A nanobody against the photosystem I assembly protein Ycf3

Our starting design is a nanobody that sits across a mostly helical face of Ycf3 from an unclassified Methanothrix. Its pose, and every effect on binding I describe, comes from computational prediction and not from measurement.

The target sequence, possibly a single domain, is: MKGLDLYNDDKIEESLQAYNRALELNPNDAEAWNNKGIDEGLLGRYDDALVSFSNAVAINESYAEAWYNMGVIYDYKGYYMTAVQAYKKATQLNPSYQKALVRRNADTDIVMARSLSCACSDPIILV

The nanobody starts as: EVQLVESGGGVVQPGGSLRLSCVASRISFENIFIAWYRQTPGNQRDWLATIIIGDITNYADSVKGRFTVSRDNAKNTVYLQMNSLRPEDTALYYCRDLLYDYWGQGTLVTVSS

Here is the predicted structure of the unmutated complex.
């Protein structure tokens, strides 16, 4: 945890402060909100990151990267159906967005597997 | 099709309060993203506040501390509580579903003496 990690956190915090200042001057800058959200996510501030990404998509609904980034945070928090909806939006806006498509399919499989396992794998049936 | 209906607009004195409602049909708010906007004549719609899945809320700096977004999932309703209203808050107010890109028709708020 020494040296490079602390240096990287300091650089991310400096970047975050710069985006905060930019947003004070222009709160309608969707790219600045998205980039702030990325920095917050890298610092482990996931709820703050979701706030920043939600501002980005509220300002620019066609911002495929911001939708993808919201999905990644929800994915980490275990909200897989919510993440699927965010990734769907990202792939609708950019059909060649491979990272979003891969995560969308993986989370869809998790959701489907959990729905089926309750009905089909009851140990009582095996007896 | 999803429909969003705003209500609760009206005329209020400066410093007063109003609560707007956004009622959704045919979708569950558990899976939707709702944002509030306002618009004055000849201008683009300005984002004010968002409520997203996980009950996370955020506000534009111009309304932070004065406006509060909340929801009641049993009524499929999102609320915008507006306090300490100012003449510059006079506008047509909209709710919007960010995920499915549906807009309400708007409710007018007028803040004047």
């Amino acid at each position: 945890m020494k040296g490079l990690d602390l240096y990287n956190d300091d650089k991310i915090e400096e970047s975050l402060q710069a985006y905060n200042r930019a947003l004070e001057l222009n709160p309608n800058d969707a790219e600045a909100w998205n980039n702030k959200g990325i920095d917050e996510g890298l610092l482990g501030r996931y709820d703050d990151a979701l706030v920043s990404f939600s501002n980005a998509v509220a300002i620019n609904e066609s911002y495929a990267e911001a939708w993808y980034n919201m999905g990644v945070i929800y994915d980490y928090k275990g909200y897989y159906m919510t993440a699927v909806q965010a990734y769907k939006k990202a792939t609708q806006l950019n059909p060649s967005y491979q990272k979003a498509l891969v995560r969308r399919n993986a989370d869809t499989d998790i959701v489907m597997a959990r729905s089926l396992s309750c009905a089909c794998s009851d140990p009582i049936i095996l007896v | 099709e999803v429909q969003l209906v705003e209500s609760g607009g009206g005329v209020v004195q400066p410093g007063g309060s109003l609560r707007l409602s956004c009622v959704a049909s045919r979708i569950s708010f558990e899976n939707i993203f709702i944002a509030w906007y306002r618009q004055t004549p000849g201008n683009q719609r300005d984002w004010l506040a968002t409520i997203i899945i996980g009950d996370i809320t955020n506000y534009a700096d111009s309304v932070k501390g004065r406006f509060t977004v909340s929801r009641d999932n049993a009524k499929n309703t999102v609320y915008l509580q507006m306090n300490s209203l100012r003449p510059e808050d006079t506008a047509l107010y909209y709710c919007r579903d960010l995920l499915y890109d549906y807009w309400g028709q708007g409710t007018l708020v007028t803040v004047s003496s």

I number each chain sequentially, without an antibody scheme. In CDR1, Phe33 rests on the target's Trp67 and Met70. In CDR2, Ile52 and Ile56 meet the target's Leu50, and Ile53 its Tyr74 and Thr82. In CDR3, Leu98 and Leu99 both touch the target's Trp67, while Arg96 forms a salt bridge with its Glu61. Each mutant is built on the best design so far, which I call the reference.

We begin with tryptophan in place of Phe33, and predicted binding is on a par with the reference. The larger ring keeps the target's Trp67 and Met70 and reaches its Tyr74 and Thr82. There seems to be room here, but filling it earns nothing, so Phe33 stays.

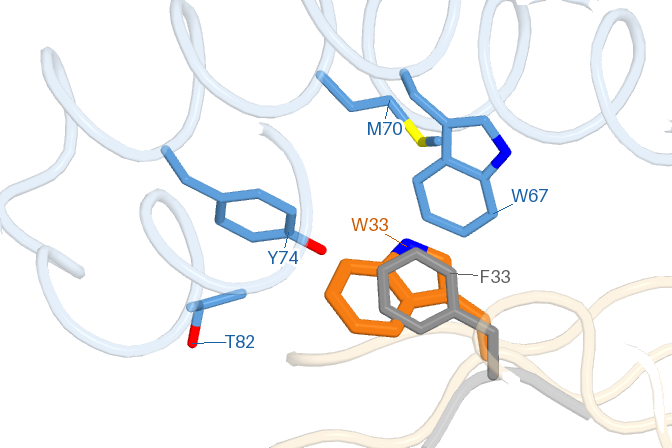
Tryptophan at 33 with the target's Trp67, Met70, Tyr74 and Thr82, with old side chains gray, new ones orange and target residues blue in all close-ups. In every panel, a dashed line is a polar contact in that particular model; the text counts only contacts that most of the models share.

Here's my read on histidine in place of Phe33: probably a loss in affinity. The mutant has no dependable pose. I infer that a smaller, polar ring suits the target's greasy Trp67 and Met70 less well than phenylalanine or tryptophan does.

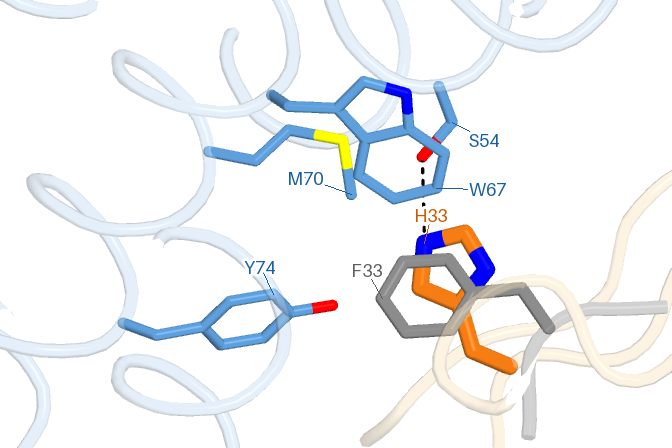
Histidine at 33 with the target's Ser54, Trp67, Met70 and Tyr74.

With arginine in place of Ile52 and phenylalanine in place of Leu99, the target is predicted to be engaged far worse. The pose is too uncertain to read. A charge beside the target's Leu50 could be costly, but this pair cannot tell us which mutation is responsible.

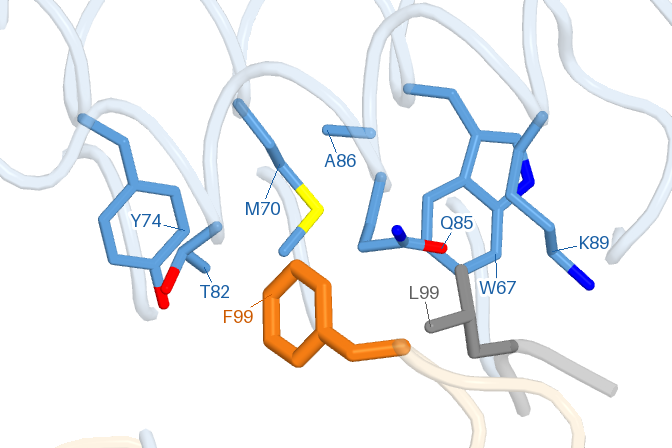
Phenylalanine at 99 with target residues including Trp67, Thr82 and Gln85.

For tyrosine in place of both Ile52 and Leu99, the computed result is a loss relative to the reference. Two aliphatic contacts give way to bulky rings with polar tips, and again no reliable pose shows us why that matters.

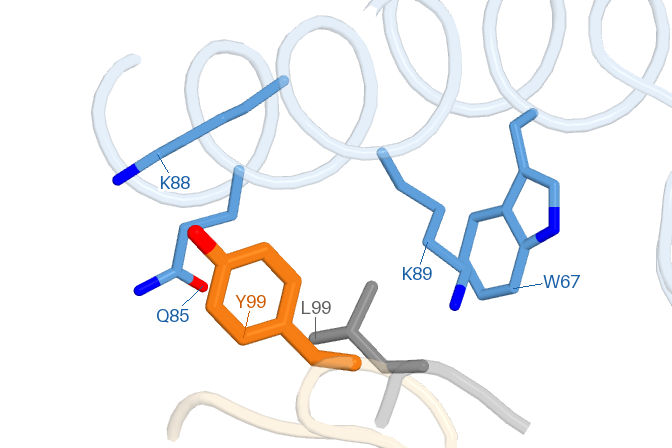
Tyrosine at 99 with the target's Trp67, Gln85, Lys88 and Lys89.

My read on tyrosine in place of Ile52 with lysine in place of Asp101 is a large predicted drop in affinity. Lysine should relieve the repulsion between Asp101 and the target's Glu61, yet the pose is unresolved. All the losing pairs so far enlarge position 52, which suggests limited room there.

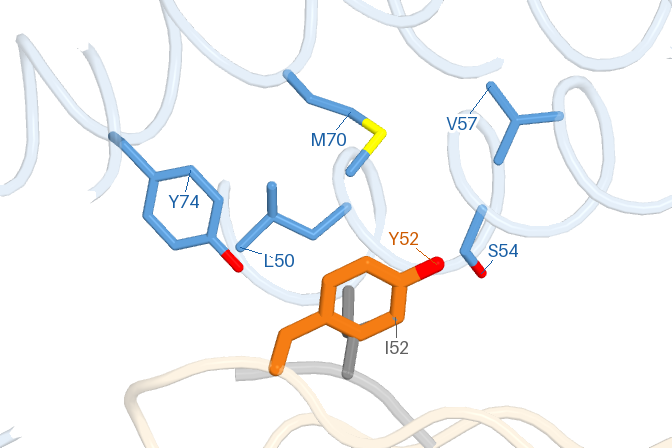
Tyrosine at 52 with target residues including Leu50, Ser54 and Met70.

With methionine in place of Leu98 and phenylalanine in place of Leu99, the modelled nanobody engages the target better. Met98 moves from the target's Ala58 and Trp67 to its Val57, which Phe33 now touches too. Phe99 gives up a backbone hydrogen bond to the target's Lys89 but spreads over its Trp67, Thr82, Gln85 and Ala86. Broader nonpolar contact may explain the gain, and both mutations enter the reference. Arginine at 52 now looks the likelier culprit in that earlier pair.

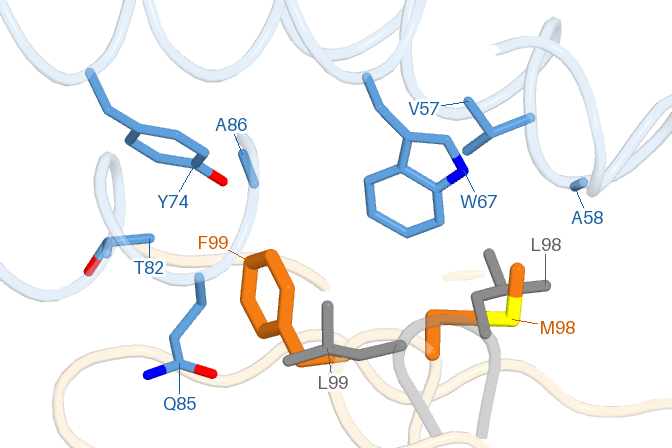
Methionine at 98 and phenylalanine at 99 with target residues including Val57, Trp67 and Ala86.

For serine in place of Phe99, the predicted result is a large loss. Serine only grazes the target's Trp67, Lys89 and Gln92, and the nanobody shifts, with Asn31 losing its hydrogen bond to the target's Thr82. Position 99 appears to need a substantial hydrophobic side chain.

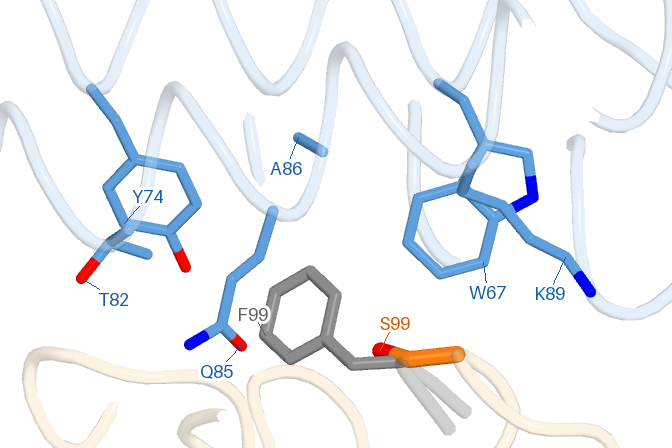
Serine at 99 with target residues including Trp67, Gln85 and Lys89.

Here's my read on tyrosine in place of Phe29 with leucine in place of Ile52: probably a gain in affinity. Neither ring at 29 makes a lasting contact, while Leu52 keeps the target's Leu50 and adds its Ser54. A better fit at the same size is plausible, though neither mutation is tested alone. Both carry forward.

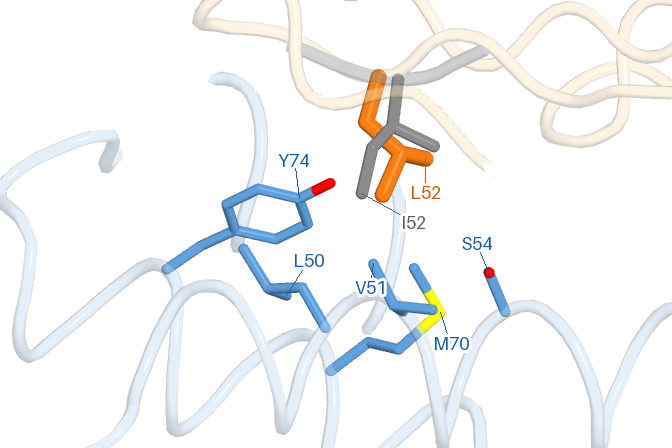
Leucine at 52 with target residues including Leu50, Val51 and Ser54.

With tyrosine in place of Asn31 and asparagine in place of Arg96, predicted engagement is far worse. In the reference, Asn31 touches the target's Met81 and Gln85 and hydrogen-bonds to its Thr82, while Arg96 pairs with its Glu61. Neither replacement holds a steady contact, so two polar anchors go at once.

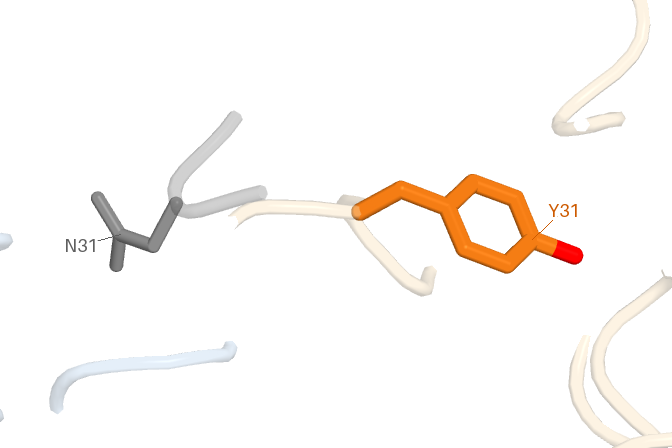
Tyrosine at 31, with the old binder laid onto the new pose and no target residue near enough to draw.

For valine in place of Ile53 with proline in place of Tyr100, the computed result is parity. Val53 keeps the target's Tyr74 and Tyr79, adds its Thr82, and hydrogen-bonds to Tyr74 through its own backbone. Position 100 is marginal either way. Contacts lost by the binder's Asn31 and Phe99 may offset any benefit, and the reference stands.

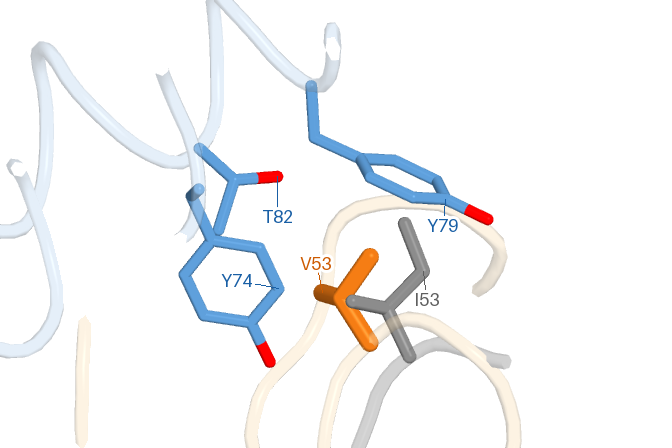
Valine at 53 with the target's Tyr74, Tyr79 and Thr82.

My read on serine in place of Ile53 with leucine in place of Phe99 is probably no real difference in affinity. Ser53 makes that same backbone bond and touches the target's Thr82, but leaves its Tyr79. Leu99 retains only the target's Trp67. Gains and losses may cancel, and neither mutation is kept.

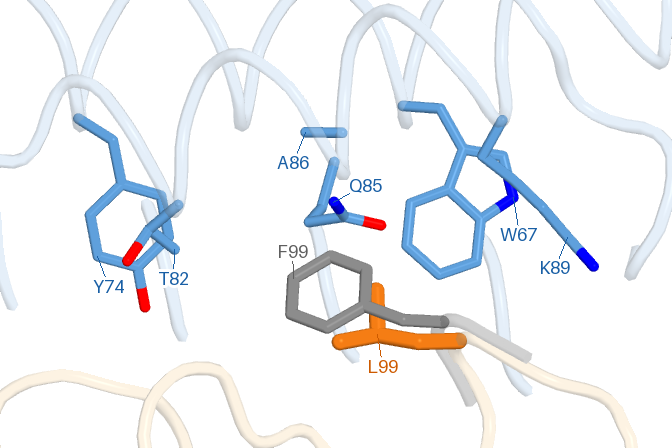
Leucine at 99 with target residues including Trp67, Thr82 and Ala86.

With threonine in place of Ile53, the target is predicted to be engaged far better. Thr53 keeps the target's Tyr74 and Tyr79, makes the backbone bond to Tyr74, and adds a hydrogen bond to Thr82, whose backbone also bonds to the binder's Asn31. Threonine seems to combine valine's branched shape with a well-placed hydroxyl, something neither valine nor serine achieves in its paired mutant. This becomes the reference.

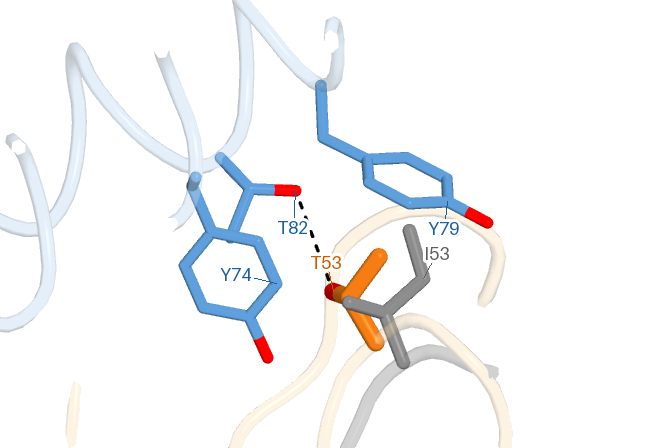
Threonine at 53 with the target's Tyr74, Tyr79 and Thr82.

For aspartate in place of Asn58, predicted binding matches the reference. Both residues touch the target's Val51 and hydrogen-bond to its Asn55, so shape may matter more than charge. A salt bridge appears between the binder's Asp101 and the target's Lys89 without evident benefit, and Asn58 stays.

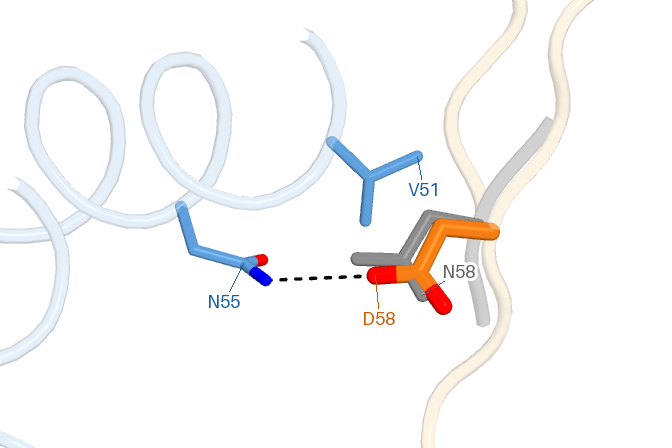
Aspartate at 58 with the target's Val51 and Asn55.

Here's my read on lysine in place of Ile56 with aspartate in place of Met98: probably a large loss in affinity. Lys56 stays by the target's Asp47 without a salt bridge and trades its Leu50 for Val51. Asp98 leaves the target's Val57 and Ala58, the pose moves, and Thr53 loses its bond to the target's Thr82. Charge seems poorly suited to one or both of these nonpolar contacts.

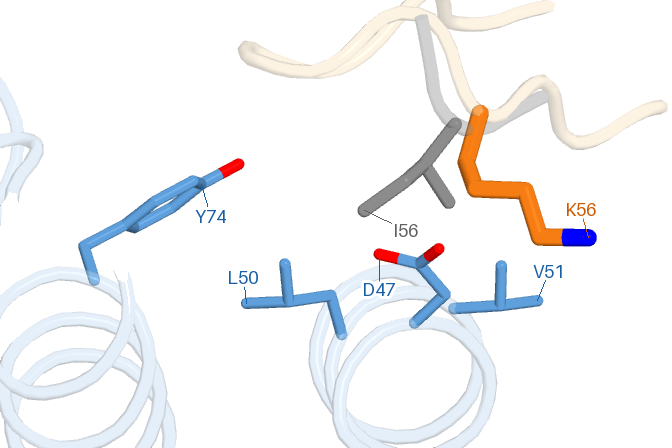
Lysine at 56 with the target's Asp47, Leu50, Val51 and Tyr74.

With tyrosine in place of both Phe99 and Asp101, the modelled target is engaged about as well as by the reference. Tyr99 keeps the target's Trp67 and hydrogen-bonds to its Gln85 backbone and Lys89. Tyr101 removes the charge clash with the target's Glu61 and bonds to its Val57 backbone. But Thr53 and Asn58 each lose a hydrogen bond, perhaps evening things out, so nothing carries forward.

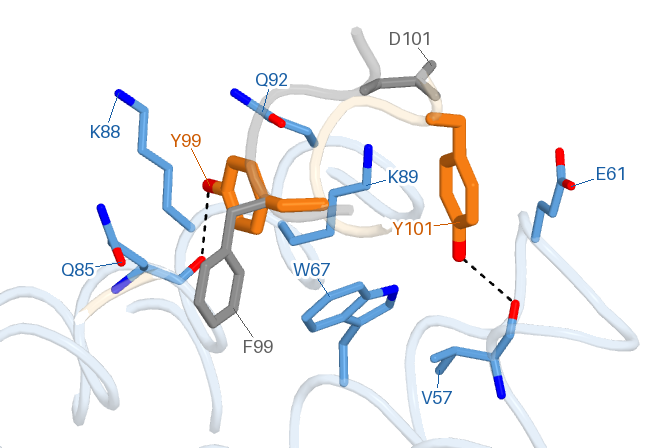
Tyrosines at 99 and 101 with target residues including Val57, Glu61, Trp67 and Gln85.

For serine in place of Asn31 with lysine in place of Arg96, the predicted result is parity, leaving the reference unchanged. Ser31 preserves the hydrogen bonds to the target's Thr82, and Lys96 preserves the salt bridge to its Glu61. These interactions apparently matter more than which residue supplies them.

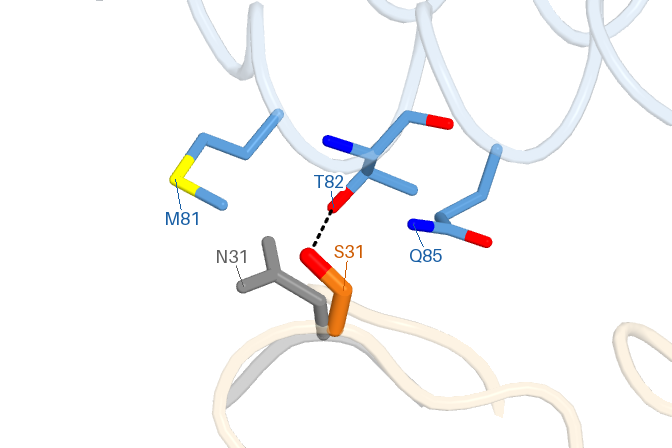
Serine at 31 with the target's Met81, Thr82 and Gln85.

The best design overall therefore carries Tyr29, Leu52, Thr53, Met98 and Phe99. Its interface is confidently modelled, and it is predicted to bind far better than the start.

Its sequence is: EVQLVESGGGVVQPGGSLRLSCVASRISYENIFIAWYRQTPGNQRDWLATILTGDITNYADSVKGRFTVSRDNAKNTVYLQMNSLRPEDTALYYCRDMFYDYWGQGTLVTVSS

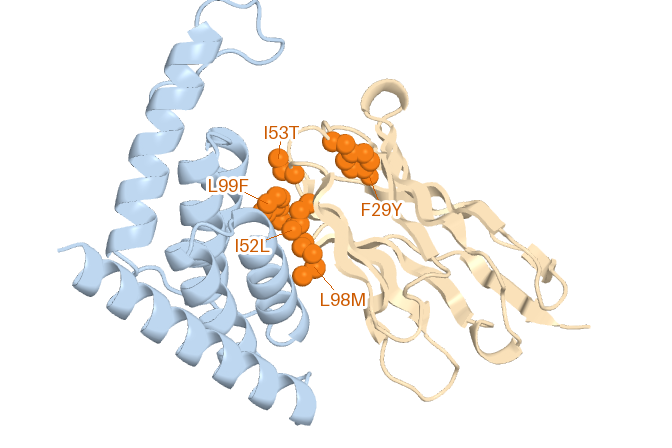
The final complex, with the target pale blue, the binder pale orange and side chains that differ from the start as orange spheres.

So what does this target want? The predictions favor hydrophobic cover around its Trp67, from phenylalanine or tryptophan at binder position 33 and a sizeable side chain such as phenylalanine at 99. They favor aliphatic residues at 52 and 56 against its Leu50, and methionine at 98 against its Val57 and Ala58.

Among polar contacts, they favor threonine at 53, the clearest single gain, and asparagine or serine at 31, both bonding to the target's Thr82. Position 58 suits asparagine or aspartate facing the target's Asn55, and 96 a positive charge facing its Glu61. They argue against histidine at 33 and serine at 99 and, on the weaker evidence of paired mutations, against bulk at 52, charge at 56 or 98, and giving up the anchors at 31 and 96.